Scientist: The starting design is an 87-residue minibinder for a DUF3304 domain-containing protein from Burkholderia. How does it sit?

Target: MTFTQFRCLVLTTGFSVFALAACASPDSASDDPSVGGSPALSMVPANHTDRYTVGIYVDKYWAGGVNPQAGGTKSTCCFPGMKDWSKPVTVTWVWGTEEDPATKAITMPRERHSVQVNFPAGGPHRDLDWHKSDTYLCVILRDINTAELAFSPTGSGCMSK

Starting design: MLKVPIKFKGITKKEIKKLEDFFKKNDIKFKREKLKLLPPSKKSKGRKTYEVEYSIIFKDDKAWKDFQDFDFENQLDAEPGNIEELN

Colleague: It has no reliably predicted position on the target. All the structures and binding effects we discuss are computed, not measured.

Scientist: Take the binder's lysine 62 to methionine, in helix 2, with no established contacts to lose. Does that damage binding?

Colleague: It doesn't; predicted binding improves, and this mutant becomes the baseline. A pose emerges with Met62 against the target's Tyr52. An uncharged, greasy chain probably suits that aromatic ring.

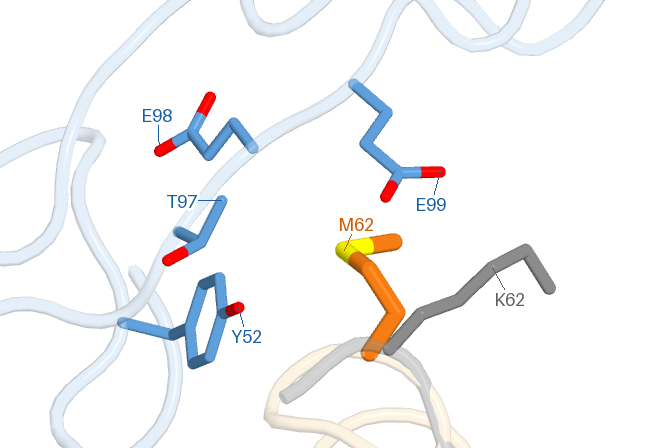
Lysine 62 to methionine near target Tyr52, Thr97, Glu98 and Glu99, with the old side chain gray, the new orange and target residues blue. In every panel, a dashed line is a polar contact in that particular model; a bond that most other predictions lack is treated as absent in the text.

Scientist: Lys65, on the same helix, also rests on Tyr52. Would lysine 65 to histidine leave binding unaffected?

Colleague: No, predicted binding drops sharply, and the pose becomes uncertain. A short ring may be unable to lie along the tyrosine as lysine's flexible chain does.

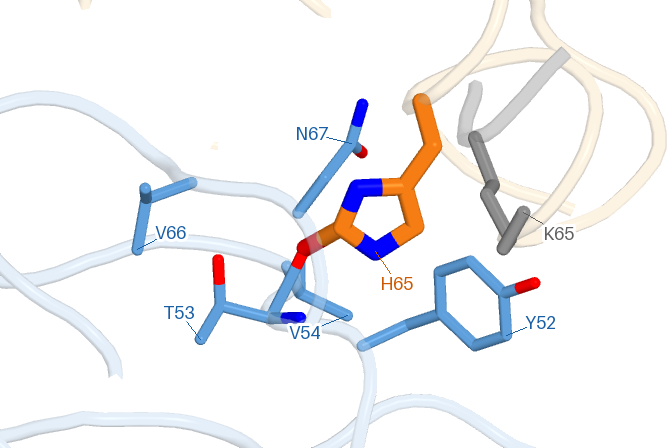
Lysine 65 to histidine near target Tyr52, Val54 and Asn67.

Scientist: Consider lysine 9 to arginine with aspartate 61 to asparagine. Lys9, in strand 1, has no consistent contact. Asp61, in helix 2, touches the target's Tyr52, Val54, Gly96 and Thr97, hydrogen-bonds to Thr97's side chain and backbone, and forms a salt bridge with Arg110. Weaker grip or stronger?

Colleague: Much weaker in the prediction, with no dependable pose. Neutral asparagine cannot make that salt bridge, which is the likely cause, though the mutations aren't separated.

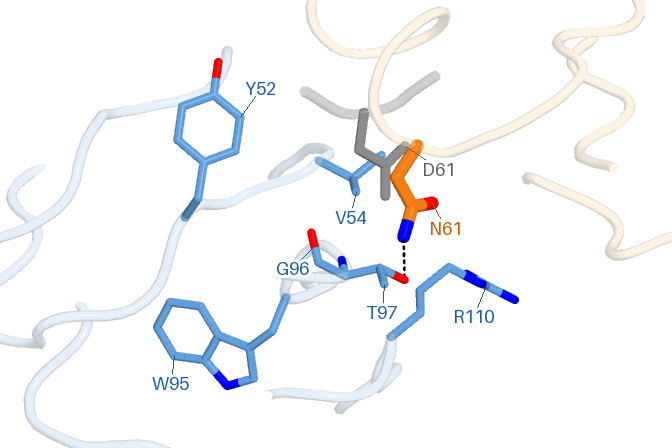
Aspartate 61 to asparagine near target Tyr52, Thr97 and Arg110.

Scientist: Glu84, in the binder's strand 4, makes no lasting contact. Does glutamate 84 to isoleucine hurt?

Colleague: It doesn't; predicted binding is stable, and the baseline stays. Isoleucine finds no steady partner either, so its chemistry probably matters little here.

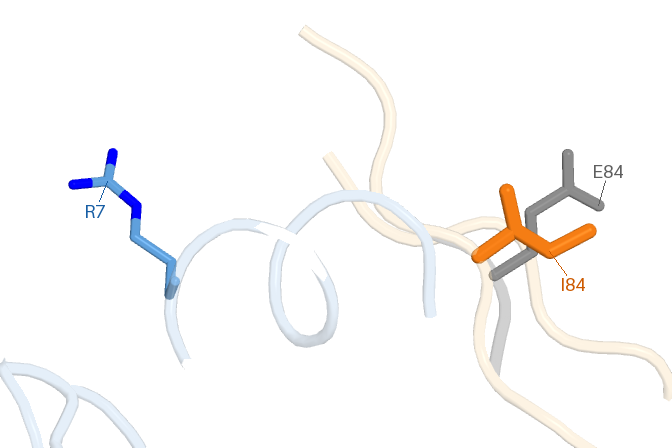
Glutamate 84 to isoleucine near target Arg7.

Scientist: Asn82, in a binder loop, lies against the target's Tyr57 and Trp62. Would asparagine 82 to tyrosine leave binding unchanged?

Colleague: Essentially yes, as modelled, so it isn't kept. The pose shifts, however. Tyr82 hydrogen-bonds to the target's Arg112, while the binder's Trp64 gains packing on Val54 and Trp62, and its Pro80 on Trp62. Backbone hydrogen bonds from binder Ala78 to Lys74 and from Pro80 to Trp62 disappear. Gains and losses seem to cancel.

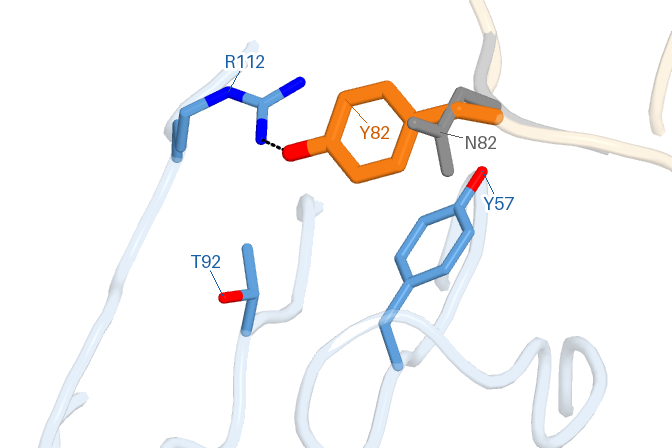
Asparagine 82 to tyrosine near target Tyr57 and Arg112, with the old binder laid onto the new pose.

Scientist: What about leucine 2 to threonine with asparagine 82 to valine? Leu2, in strand 1, touches the target's Val54, and Asn82 has its aromatic neighbours. Does the grip weaken or strengthen?

Colleague: The computed grip weakens greatly, leaving no clear pose. Threonine offers Val54 less greasy surface, and valine lacks asparagine's polar tip. Either could be responsible.

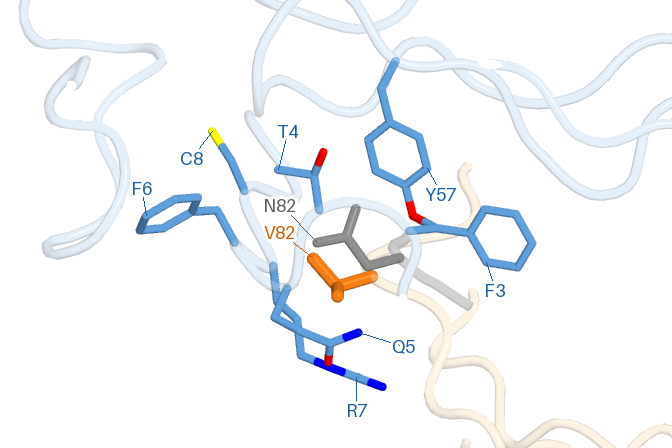
Asparagine 82 to valine, laid onto the earlier pose, near target Phe3, Phe6 and Tyr57.

Scientist: Try aspartate 61 to glutamine with glutamate 84 to glutamine. Asp61 holds Thr97 and Arg110, while Glu84 holds nothing steadily. Is that damaging?

Colleague: It is; predicted binding suffers badly, and the placement is unreliable. Since position 84 tolerates isoleucine, I suspect Gln61, which is both longer than aspartate and uncharged.

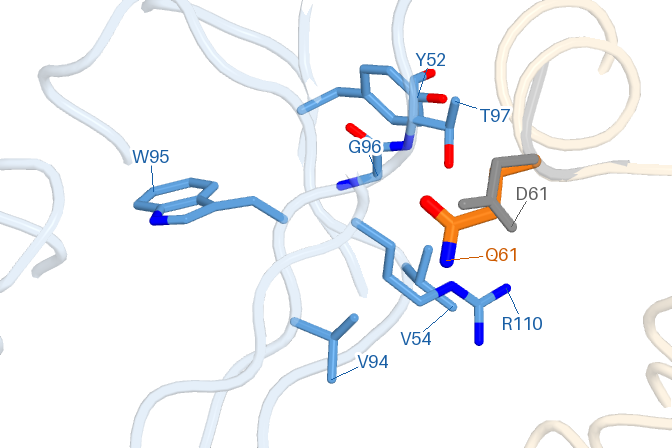
Aspartate 61 to glutamine, laid onto the earlier pose, near target Tyr52, Thr97 and Arg110.

Scientist: The binder's loop residue Gly81 just grazes the target's Trp62. Would glycine 81 to tryptophan leave binding unaffected?

Colleague: Yes, the prediction is much the same, and the baseline stands. The binder's Trp64 gains contact with Val54, but the new ring still only brushes Trp62, so its bulk apparently goes unused.

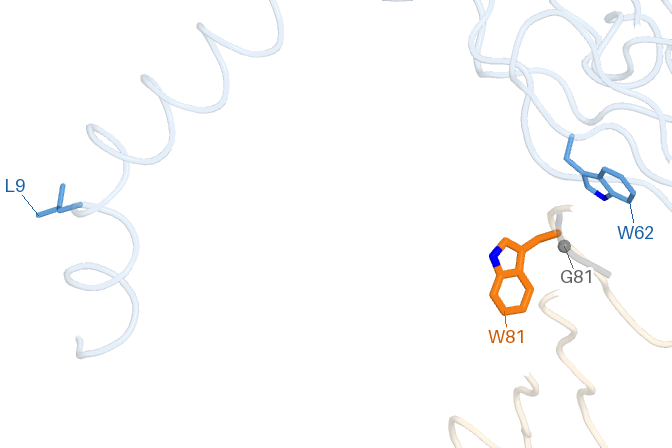
Glycine 81 to tryptophan near target Leu9 and Trp62.

Scientist: Now leucine 2 to tyrosine with aspartate 69 to methionine. Leu2 meets Val54, and Asp69, in helix 2, hydrogen-bonds to the target's Asn67. Which way does the grip go?

Colleague: It is predicted to be far weaker, with no settled pose. Tyrosine may crowd Val54, and methionine is a poor hydrogen-bond partner. I can't apportion the blame.

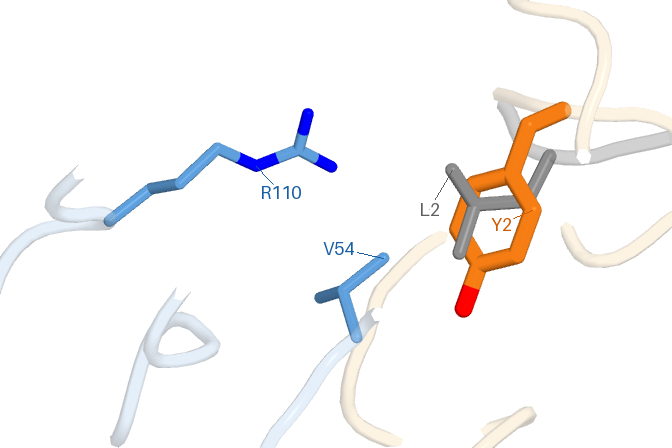
Leucine 2 to tyrosine, laid onto the earlier pose, near target Val54 and Arg110.

Scientist: Lys3, in the binder's strand 1, has no regular target contact. Does lysine 3 to tryptophan harm binding?

Colleague: It does; predicted binding falls and the pose is in doubt. The contacts don't explain why.

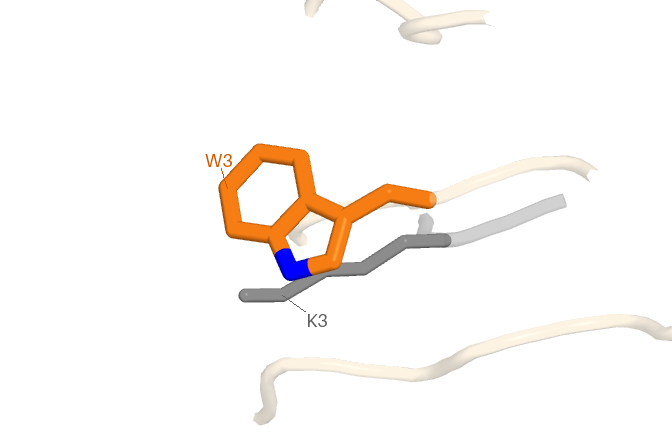
Lysine 3 to tryptophan, with no target residue close enough to draw.

Scientist: Back to Lys65, lying on Tyr52. Would lysine 65 to arginine leave binding as it is?

Colleague: No, it is expected to drop, and no trustworthy pose remains. Positive charge alone seems insufficient; arginine's broad, flat tip may fit less well than slender lysine.

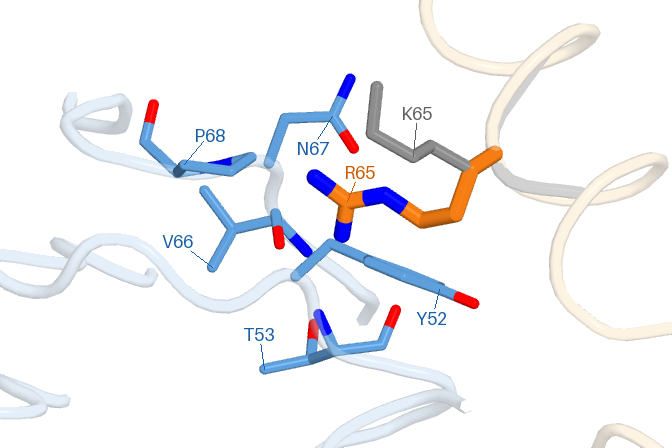
Lysine 65 to arginine, laid onto the earlier pose, near target Tyr52, Asn67 and Pro68.

Scientist: The binder's Met62 sits against Tyr52. Does methionine 62 to leucine weaken or strengthen the grip?

Colleague: It strengthens the predicted grip, giving a new baseline. Leu62 lies against the target's Glu99 instead, and the binder's Trp64 picks up Val54. A close approach between the binder's Asp60 and Glu99, both negative, also disappears. The compact, branched chain may seat the helix better.

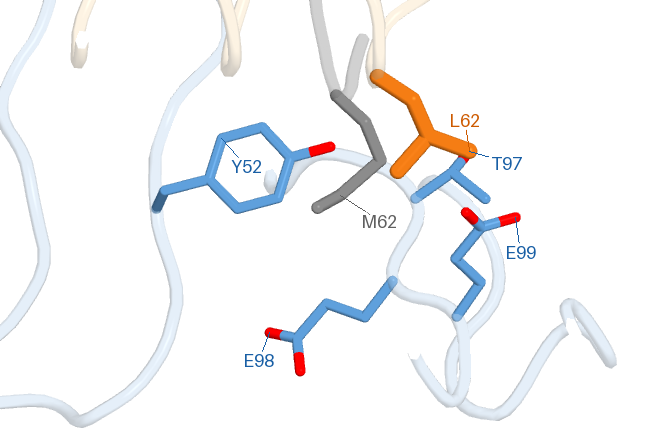
Methionine 62 to leucine near target Tyr52, Thr97 and Glu99.

Scientist: With Leu62 now on Glu99, does leucine 62 to phenylalanine do damage?

Colleague: It does; modelled binding suffers, so leucine stays. The ring touches more of the target loop, at Thr97, Glu98 and Glu99. But the binder's Asp61 loses Gly96, and Asn82 loses its packing and hydrogen bond with Tyr57. The extra bulk may nudge the binder out of place.

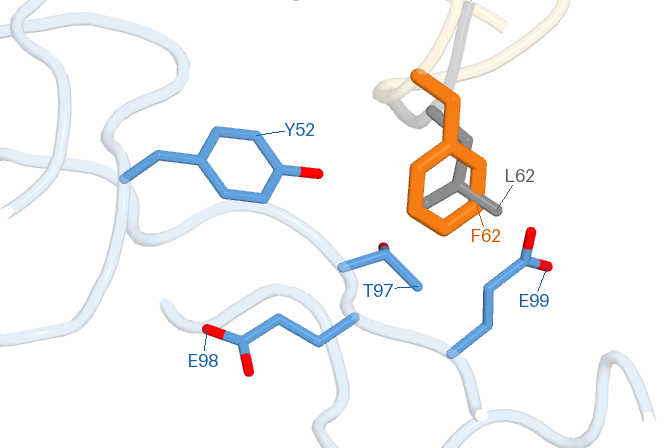
Leucine 62 to phenylalanine near target Thr97, Glu98 and Glu99.

Scientist: Lys65 still leans on Tyr52. Would lysine 65 to aspartate go unnoticed?

Colleague: No, predicted binding plunges, with no convincing pose. Aspartate reverses the charge and removes the long chain. Together with histidine and arginine, this suggests lysine's particular shape matters.

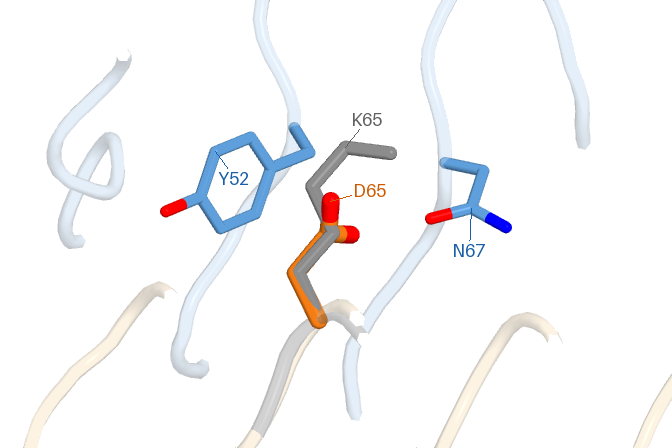
Lysine 65 to aspartate, laid onto the earlier pose, near target Tyr52 and Asn67.

Scientist: Take glutamine 68 to lysine with isoleucine 83 to valine. Gln68, in helix 2, skims the target's Tyr52, Thr53 and Asn67. Ile83, in a loop, packs against Val54 and Trp62. Weaker or stronger?

Colleague: Far stronger by prediction, and both mutations join the baseline. Lys68 hydrogen-bonds to Thr53's backbone and to Asn67, which it also packs against. Val83 keeps isoleucine's partners. The binder's Leu62 now reaches Tyr52, and Lys65's backbone bonds to Asn67. The gain comes despite Asp60 nearing Glu99 again and Asn82 losing Tyr57. Lysine's reach and hydrogen-donating tip offer a plausible explanation, but neither mutation appears alone.

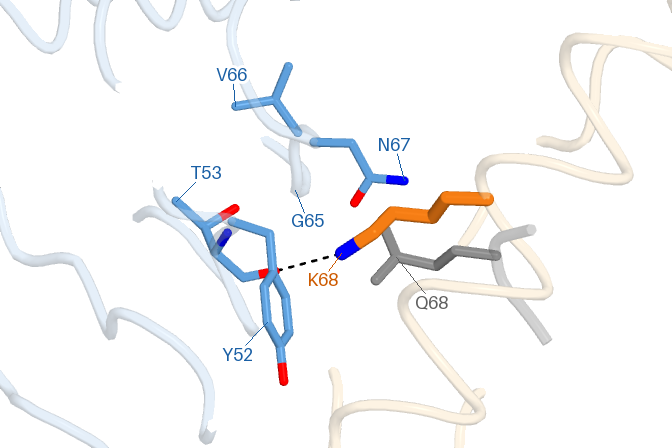
Glutamine 68 to lysine near target Tyr52, Thr53 and Asn67.

Scientist: Gly81 remains at the fringe of the target's Trp62. Does glycine 81 to isoleucine impair binding?

Colleague: It doesn't; computed binding holds steady, and glycine is retained. Isoleucine hardly reaches Trp62 either, suggesting a peripheral position. A salt bridge appears between the binder's Glu85 and Arg112, without evident benefit.

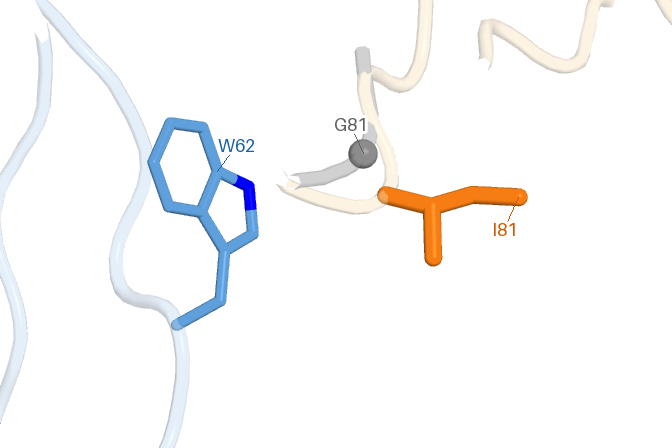
Glycine 81 to isoleucine near target Trp62.

Scientist: Asn82 now rests only on the target's Trp62. Would asparagine 82 to methionine leave binding unaffected?

Colleague: No, predicted binding falls steeply, and the pose loses definition. Tyrosine is tolerated on an earlier baseline, so size alone is an unlikely cause. This loop position may need a polar group, which asparagine and tyrosine have and methionine and valine lack.

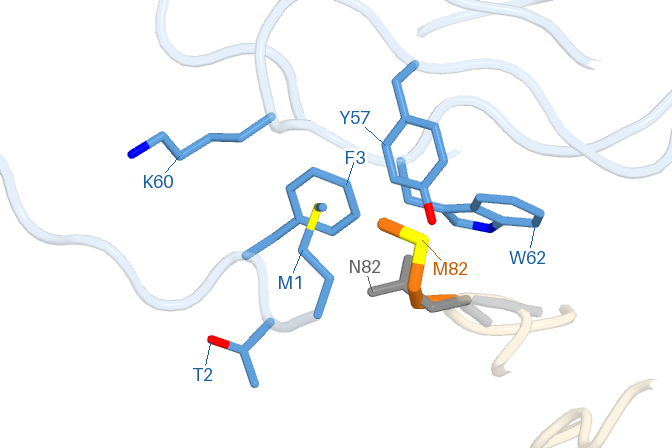
Asparagine 82 to methionine, laid onto the earlier pose, near target Tyr57, Lys60 and Trp62.

Scientist: Which design comes out best overall?

Colleague: The one carrying lysine 62 to leucine, glutamine 68 to lysine and isoleucine 83 to valine. It is predicted to bind far better than the start, with a confidently modelled interface.

Final design: MLKVPIKFKGITKKEIKKLEDFFKKNDIKFKREKLKLLPPSKKSKGRKTYEVEYSIIFKDDLAWKDFKDFDFENQLDAEPGNVEELN

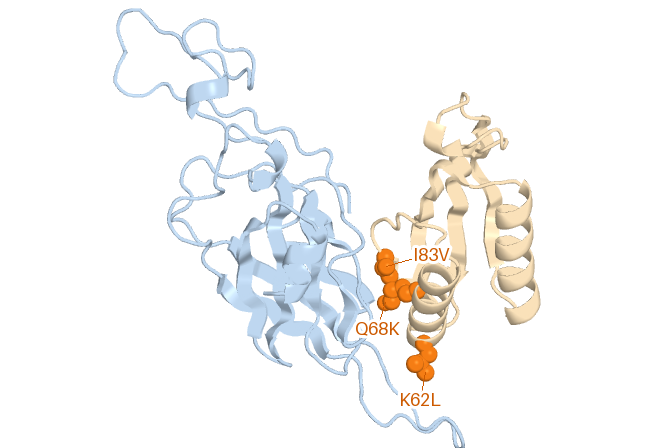
The whole final complex, with the target pale blue, the binder pale orange and side chains differing from the start as orange spheres.

Scientist: So what does this target want from a binder?

Colleague: The predictions favor a helix laid against the target's loops. On the binder, that means a short acid at 61 for Thr97 and Arg110, a medium-sized hydrophobic residue at 62 for Tyr52 and Glu99, and lysine at 65 along Tyr52 and Pro68. Lys68 and Asp69 supply hydrogen bonds around Thr53 and Asn67.

Beside that, the target's strand residues Val54 and Trp62 form a greasy patch, covered by the binder's Leu2, Trp64 and Val83, with polar Asn82 alongside. Salt bridges from binder Asp71 to Lys74 and Glu85 to Arg110 add to the interface. The preferences at 2, 61, 68, 69 and 83 are less certain, since they rest on paired mutations.

The predictions argue against neutralizing Asp61, replacing Lys65, putting lysine or phenylalanine at 62, tryptophan at 3, or a purely greasy chain at 82. Hydrophobic side chains at 81 or 84 bring no predicted gain.